# Designing a nanobody against a Spartinivicinus DUF393 protein

The target was a DUF393 domain-containing protein from Spartinivicinus.

Target sequence: MDKIIIYYDAVCPSCQRDQQWFNHVIDKNKIEWCDINENKEALLKAGINPKEALTSLHIQLADGAIVNDIDAYIALLKLSPWLRVIAWVMNFKMIKHYLHIIYQKSVHERLKKSNRLP

Starting nanobody, numbered sequentially along the chain: QVQLQESGGGLVQAGDSLRLSCAASGRTISTYTVGWFRQAPGKEREFVAGIGRSGKYKHYADFVKGRFTISRDNVKNTVYLQMNSLKPEDTAVYYCAAEGYFGGDWDEEEFDYWGQGTQVTVSS

Backbone model:
């Protein structure tokens, strides 16, 4: 498998904005988008809890491994030569931890506003 | 961050075999895709063989297919490159490299962590 599969929430406006942005900056031939709301069987086959797929971004790397949260964003940014340096900075342990906290708060507030808290 | 050290290089005769080892420290190798690269004098560094985290996903450059075998032992925190039927054109410095976010390309720019290299010399 030579493509990264991105499991995203197509009904989430910020996730739609992220998708549009990534499609602009990443070679589309390296990625495949999978809407978690219409593909629950694909999530279960990949071993992803559908509830957890709502609370963090999940992707399957080109070697078949599943990563999520900030690790998923790092992997996607590394697909762009322009953004690879940013991904490298994000991968420092303390920076990743800080970004994780911010990311989880942001996801929680979005799900709270839309009455989709699990 | 993971630190890598290659070993097992040396001077051998054409037709001989060598096994290179890539030992990891600082972090377990189990969360990394690992690739072997080589650089002959005056040439660009080129991909040789790669192995995914589970050991099931493997890829070989066309020029080494059938002669080299990549494997990993996550208990020993080591990745191996078994090189059989060595030829003088295999003479190079061999590097191992690791990447936690493999994107499907075996370009050297994909890999963030590199060893210092081990010399392999194959005499005719």
């Amino acid at each position: 498998m030579d493509k990264i599969i991105i499991y995203y929430d197509a009904v989430c406006p910020s996730c739609q904005r992220d998708q549009q942005w990534f499609n602009h900056v990443i070679d589309k031939n390296k990625i495949e988008w999978c809407d978690i709301n219409e593909n629950k069987e694909a999530l279960l086959k990949a071993g992803i809890n559908p509830k957890e797929a709502l609370t963090s971004l999940h992707i399957q790397l080109a070697d078949g491994a599943i990563v999520n949260d900030i690790d998923a964003y790092i992997a996607l940014l590394k697909l762009s030569p322009w953004l690879r340096v940013i991904a490298w900075v994000m991968n420092f342990k303390m920076i990743k931890h800080y970004l994780h906290i911010i990311y989880q708060k942001s996801v929680h507030e979005r799900l709270k506003k839309s009455n989709r808290l699990p | 961050q993971v630190q890598l050290q290659e070993s097992g290089g040396g001077l051998v005769q054409a037709g001989d075999s060598l096994r290179l080892s890539c030992a990891a420290s600082g972090r377990t190798i189990s969360t990394y895709t690992v690739g072997w690269f080589r650089q002959a004098p005056g040439k660009e560094r080129e991909f040789v063989a790669g192995i995914g985290r589970s050991g099931k996903y493997k890829h070989y450059a066309d020029f080494v297919k059938g002669r080299f075998t990549i494997s990993r032992d996550n208990v020993k925190n080591t990745v191996y490159l078994q090189m059989n039927s060595l030829k003088p054109e295999d003479t190079a410095v061999y590097y191992c490299a690791a990447e936690g976010y493999f994107g499907g390309d075996w370009d050297e720019e994909e890999f963030d962590y590199w060893g210092q290299g081990t010399q392999v010399t194959v005499s005719s």

Every structure and every effect described here came from a computational prediction, not from a measurement.

## Variant 1: positions 52 and 53

Two replacements in the nanobody's CDR2, G to N at position 52 and R to Y at position 53, were together predicted to be deleterious relative to the starting design. Neither molecule could be placed reliably on the target, so contacts offered no explanation. The starting design remained the template, the best design so far and the basis for the next variant.

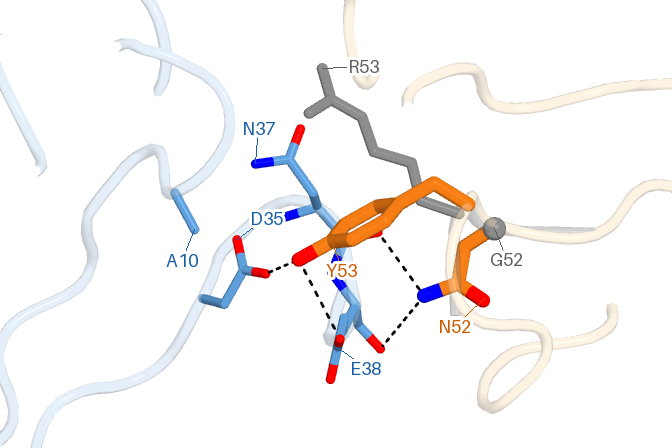
G to N at position 52 and R to Y at position 53, with the old binder laid onto the new pose, old side chains in gray, new ones in orange, and target A10, D35, N37 and E38 in blue. The close-ups each come from a single predicted structure, whose polar contacts are dashed; the text goes by what most predictions agree on, which may be fewer bonds.

## Variant 2: positions 53 and 110

When R to N at position 53 was combined with E to Y at position 110, in CDR3, computed binding went down. The pair removed one positive and one negative charge, but the binding mode was still uncertain, and the loss could not be assigned to either replacement.

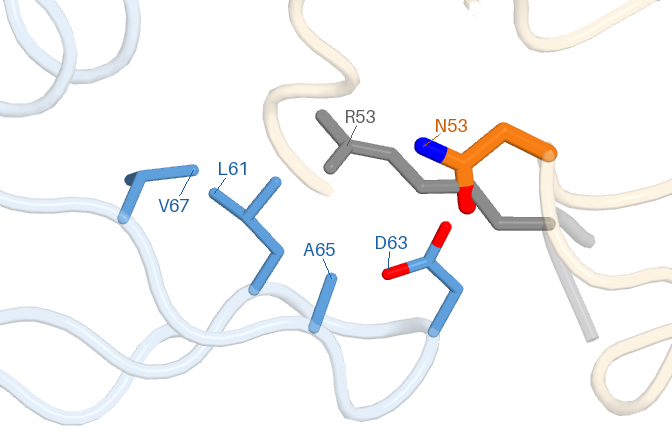
R to N at position 53, shown with target L61, D63, A65 and V67.

## Variant 3: position 53

The single replacement of R to W at position 53 was disfavored by the calculation. There was again no dependable pose to inspect, although the result suggested that flexible, positively charged arginine suited this CDR2 position better than a bulky aromatic ring.

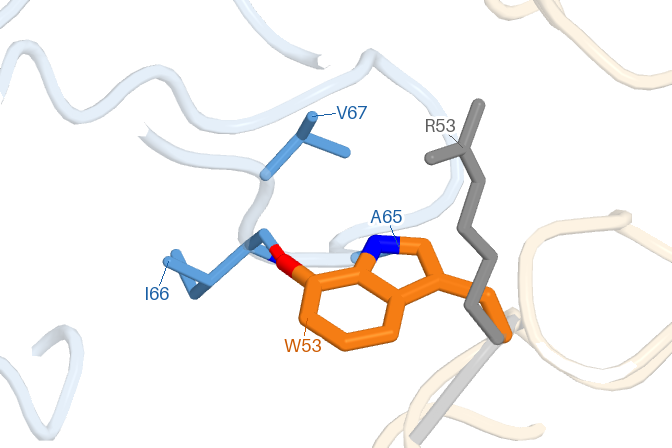
R to W at position 53, with the old binder laid onto the new pose beside target A65, I66 and V67.

## Variant 4: position 103

In CDR3, G to S at position 103 gave a predicted gain, and this variant became the template. The nanobody now adopted a credible pose, in which S103 only grazed target D2, I4, A62 and L79. Such light contact explained little. Serine allows fewer backbone conformations than glycine, so it may have helped by steadying the loop.

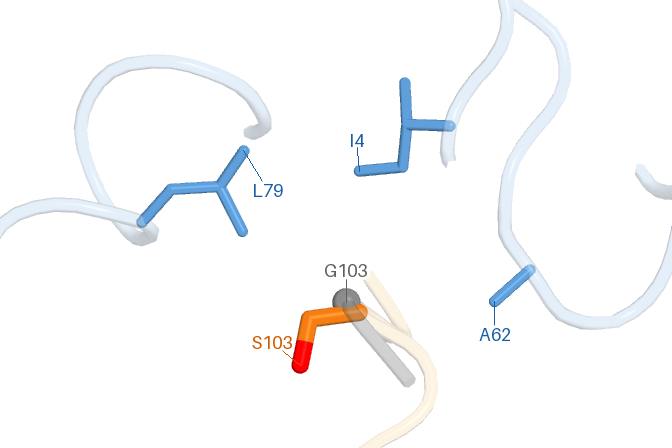
G to S at position 103, shown with target I4, A62 and L79.

## Variant 5: position 102

The replacement of F to Q at position 102 was predicted to destabilize the complex severely. In the template, this CDR3 phenylalanine lay against target A62 and D63 and shared a main-chain hydrogen bond with A62. With glutamine, no reliable pose remained. Since glutamine has the same backbone groups, the ring was probably needed to hold that stretch of loop against the target.

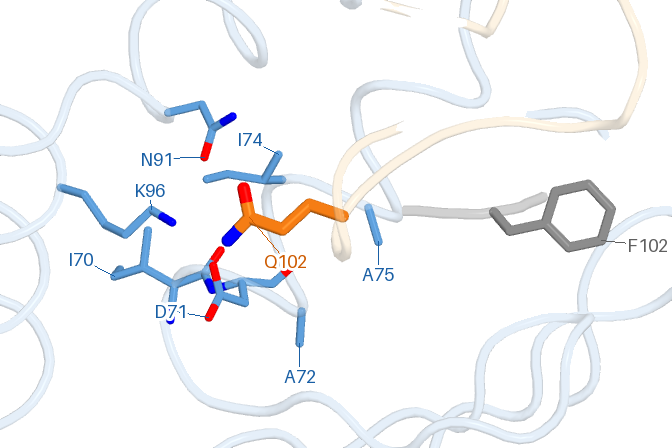
F to Q at position 102, with the variant laid onto the earlier pose and target I70, D71, I74, A75, N91 and K96 drawn.

## Variant 6: position 101

A large predicted loss followed Y to M at position 101. The template's Y101, in CDR3, rested against target D71, I74, A75, K78 and N91 and formed hydrogen bonds to D71, N91 and K96, all helical residues. The methionine variant had no well-defined placement. Methionine is hydrophobic but has neither a flat ring nor a hydroxyl, and this partly polar site appeared to need one or both.

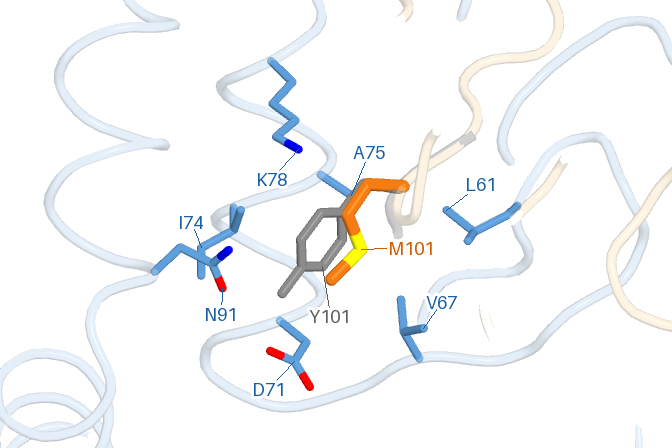
Y to M at position 101, shown with target D71, I74, A75, K78 and N91.

## Variant 7: position 102

With F to K at position 102, computed binding went down sharply. The phenylalanine's contacts with target A62 and D63 gave way to an uncertain pose. A lysine could in principle pair with the acidic D63, but this result and the glutamine result both suggested that a flexible polar chain was a poor substitute for the ring.

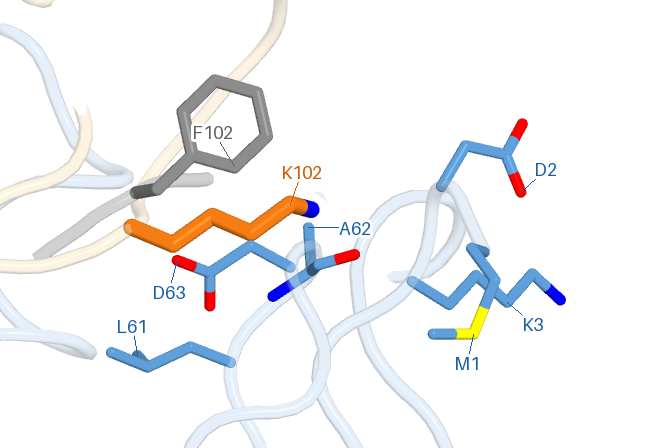
F to K at position 102, with the variant laid onto the earlier pose near target M1, D2, L61, A62 and D63.

## Variant 8: position 53

The calculation strongly disfavored R to M at position 53. In the template, R53 was linked to target D63 by a backbone hydrogen bond and leaned on target A65, whereas the variant could not be positioned with confidence. Methionine preserves much of arginine's length and flexibility, which pointed to the charged end as the important feature near the target's aspartate.

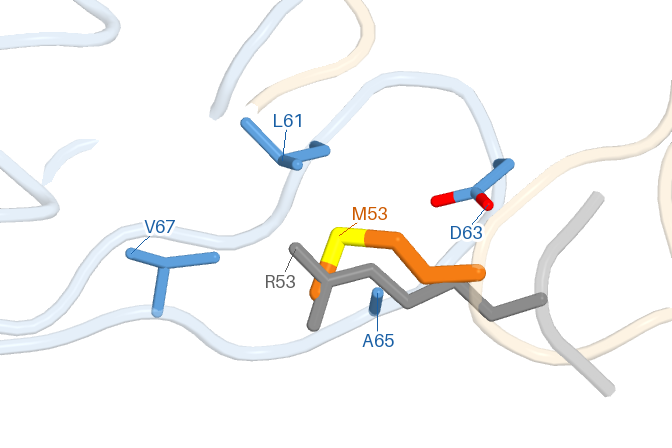
R to M at position 53, shown with target L61, D63, A65 and V67.

## Variant 9: position 53

The replacement of R to F at position 53 was predicted to be highly deleterious. No trustworthy arrangement took the place of the arginine's contacts with target D63 and A65. Every substitution tried here had removed the positive charge and accompanied a loss, consistent with a preference for a basic side chain.

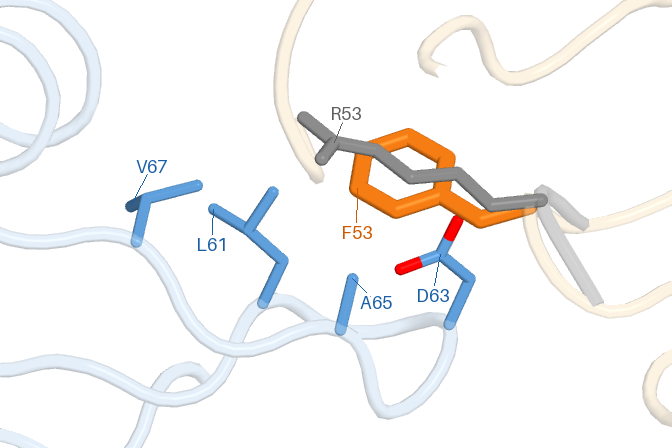
R to F at position 53, with the variant laid onto the earlier pose beside target L61, D63, A65 and V67.

## Variant 10: position 103

The replacement of S to N at position 103 was predicted to stabilize the complex and was carried forward. Serine had only brushed the target, while asparagine made firm contact with target L79. The somewhat longer side chain probably closed a gap while staying polar enough to tolerate nearby solvent.

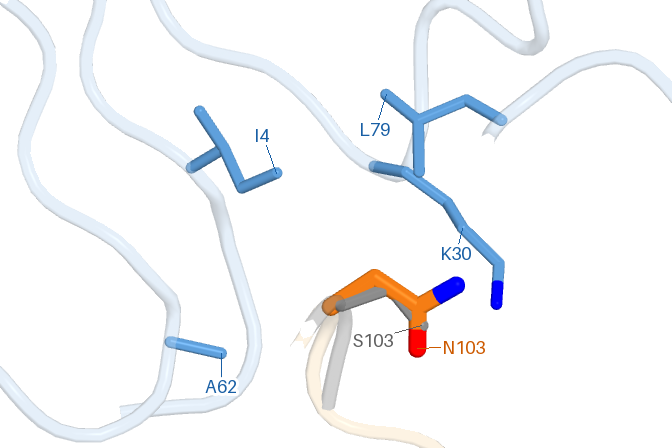
S to N at position 103, shown with target I4, K30, A62 and L79.

## Variant 11: position 52

In CDR2, G to S at position 52 was predicted to be neutral, and the template kept its glycine. Both residues made only marginal contact with target D63, but their neighbors shifted. Binder R53 exchanged its backbone hydrogen bond to D63 for a salt bridge, and binder Y57 no longer lay against that aspartate. These changes may have roughly cancelled.

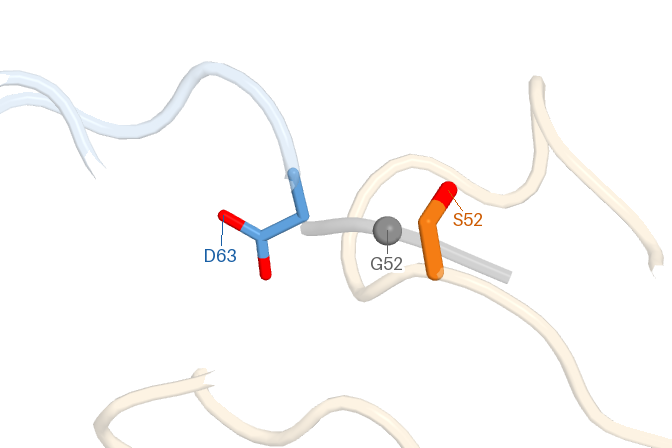
G to S at position 52, shown with target D63.

## Variant 12: positions 57 and 103

Combining Y to V at position 57 with N to P at position 103 produced a large predicted loss. In the template, Y57 contacted target D63 and N103 contacted target L79, but the variant had no dependable pose. Valine shortens the reach of the CDR2 side chain, and proline could have distorted CDR3 next to its two aromatic residues. Either or both may have been responsible.

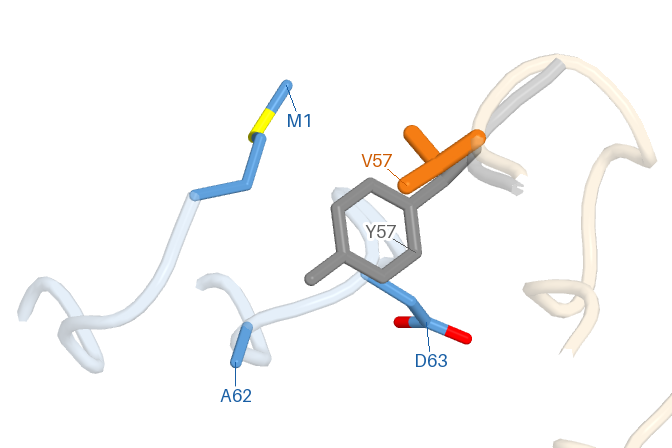
Y to V at position 57, with the variant laid onto the earlier pose near target M1, A62 and D63.

## Variant 13: position 100

Computed binding went down with G to Y at position 100. The glycine had scarcely reached target L61, whereas the tyrosine settled against target V67, and binder R53 gained a salt bridge to target D63. These added contacts did not account for the loss. One possibility was that CDR3 needed glycine's small size or backbone freedom just before Y101.

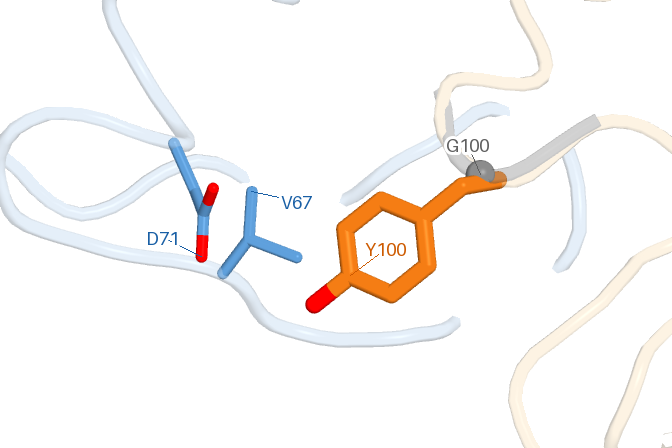
G to Y at position 100, shown with target V67 and D71.

## Variant 14: position 110

On its own, E to Y at position 110 was favored by the calculation, and it entered the template. The glutamate had formed a salt bridge with target R84, while the tyrosine merely skimmed target K30, K78 and R84, so the contacts left the gain unexplained. The same replacement had been part of the disfavored variant 2, but on a different template and coupled to the removal of binder R53.

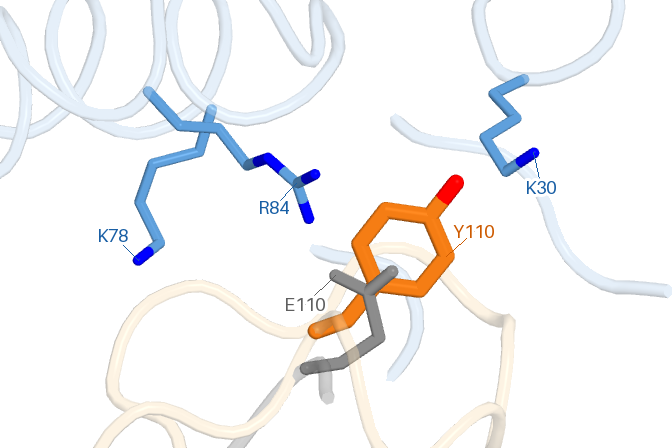
E to Y at position 110, shown with target K30, K78 and R84.

## Variant 15: positions 52 and 112

Together, G to S at position 52 and D to W at position 112 were predicted to be beneficial, and both were kept. In CDR3, the aspartate's salt bridge to target K78 gave way to broad contact between the tryptophan and target I74, K78, A87, W88 and N91. An indole ring suits such a helical patch, where nonpolar residues adjoin the hydrocarbon stem of a lysine. Binder E109 also gained a salt bridge to target R84.

Binder S52 stayed at the fringe of target D63, and the earlier CDR2 shift recurred: R53 traded its backbone hydrogen bond for a salt bridge, now also pressing against D63, while Y57 lost contact. Because the serine alone had been neutral on an earlier template, the tryptophan was the likelier source of the gain.

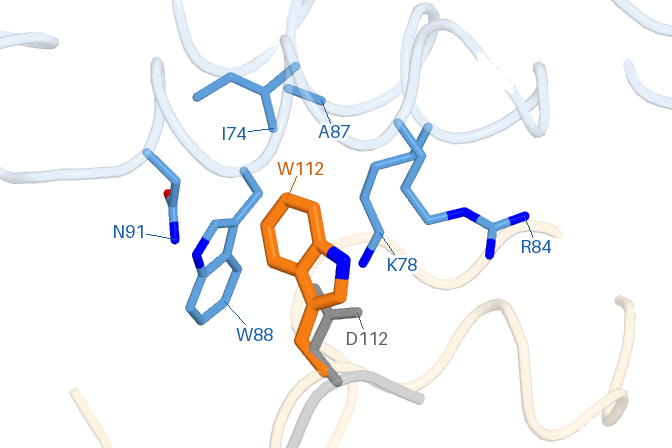
D to W at position 112, shown with target I74, K78, R84, A87, W88 and N91.

## Variant 16: position 110

The replacement of Y to W at position 110 was predicted to destabilize the complex greatly. Tryptophan retained the backbone hydrogen bond to target K78 that tyrosine made in this template, and it added close contact with target K78 and R84. However, binder E109 lost its salt bridge to R84. The larger ring may have disturbed that pair, although the contacts alone did not clearly explain so large an effect.

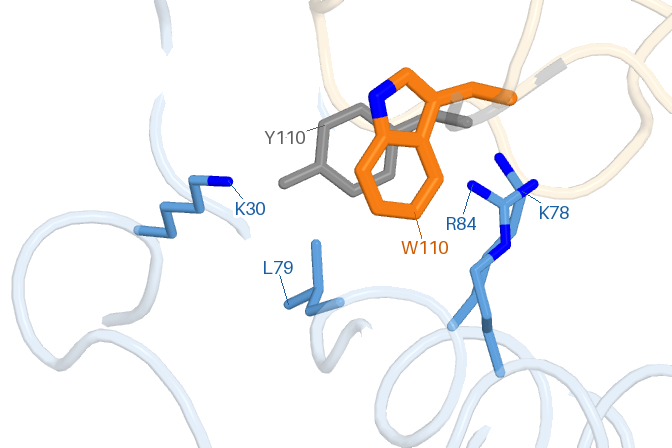
Y to W at position 110, shown with target K30, K78, L79 and R84.

## Variant 17: position 58

Computed binding was essentially unchanged by K to T at position 58, and the template stayed as it was. Neither residue made a persistent contact with the target, so this CDR2 position appeared to lie outside the interface.

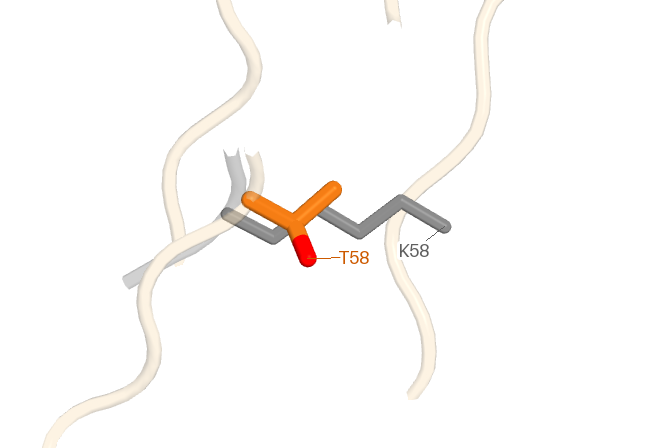
K to T at position 58, with no target residue close enough to be drawn.

## Variant 18: position 112

A predicted loss resulted from W to E at position 112. Glutamate formed a salt bridge with target K78, as the original aspartate had, but gave up the ring's contacts with target I74, K78, A87, W88 and N91. Hydrogen bonds from binder Y110 to target K78 and from binder Y113 to target N91 also disappeared. With binder S52 still present, this comparison supported the inference that covering the patch was worth more than pairing with its charge.

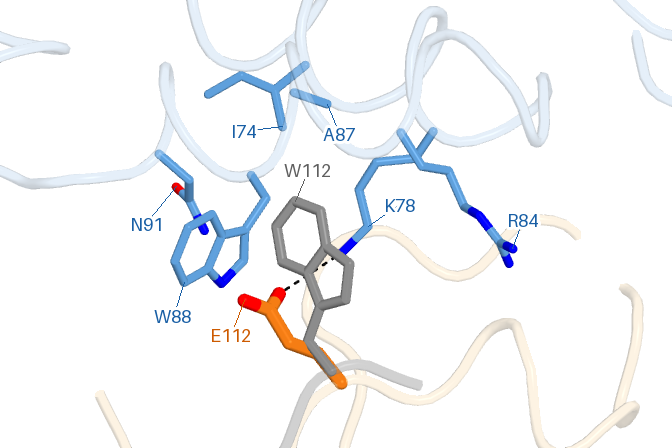
W to E at position 112, shown with target I74, K78, R84, A87, W88 and N91.

## The final design and the target's preferences

The best design overall was variant 15, which carried G to S at position 52, G to N at position 103, E to Y at position 110 and D to W at position 112. It showed a large predicted gain over the starting nanobody, and its interface was modelled with moderate confidence.

Final sequence: QVQLQESGGGLVQAGDSLRLSCAASGRTISTYTVGWFRQAPGKEREFVAGISRSGKYKHYADFVKGRFTISRDNVKNTVYLQMNSLKPEDTAVYYCAAEGYFNGDWDEEYFWYWGQGTQVTVSS

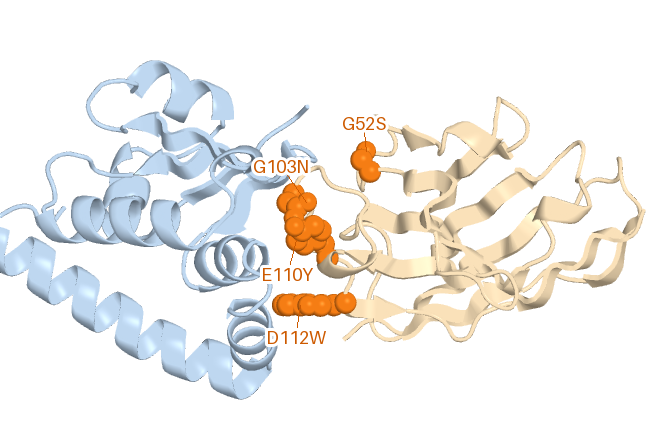
The whole final complex, with the target in pale blue, the binder in pale orange and the side chains that differ from the start as orange spheres.

The predictions favored an interface carried by three aromatic residues of CDR3. Y101 lay on the target's helical surface and hydrogen-bonded to D71 and N91, F102 held the target loop at A62 and D63, and W112 covered the patch around target I74, A87 and W88. Nearby, they preferred asparagine at position 103, against target K30 and L79, glycine over tyrosine at position 100, and tyrosine over glutamate or tryptophan at position 110.

Complementary charges surrounded this core in the model. Binder R53 paired with target D63, while binder E99, D105 and E109 paired with target K78, K30 and R84, respectively. Binder T33 and Y113 added hydrogen bonds to target D63 and N91. Of these binder residues only R53 was varied, and arginine was favored each time.

The calculations argued against uncharged residues at position 53, flexible chains in place of the rings at positions 101 and 102, an acid at position 112, and the combination of valine at 57 with proline at 103. They also disfavored extra bulk at position 100 and a ring larger than tyrosine at position 110, even though both added contacts.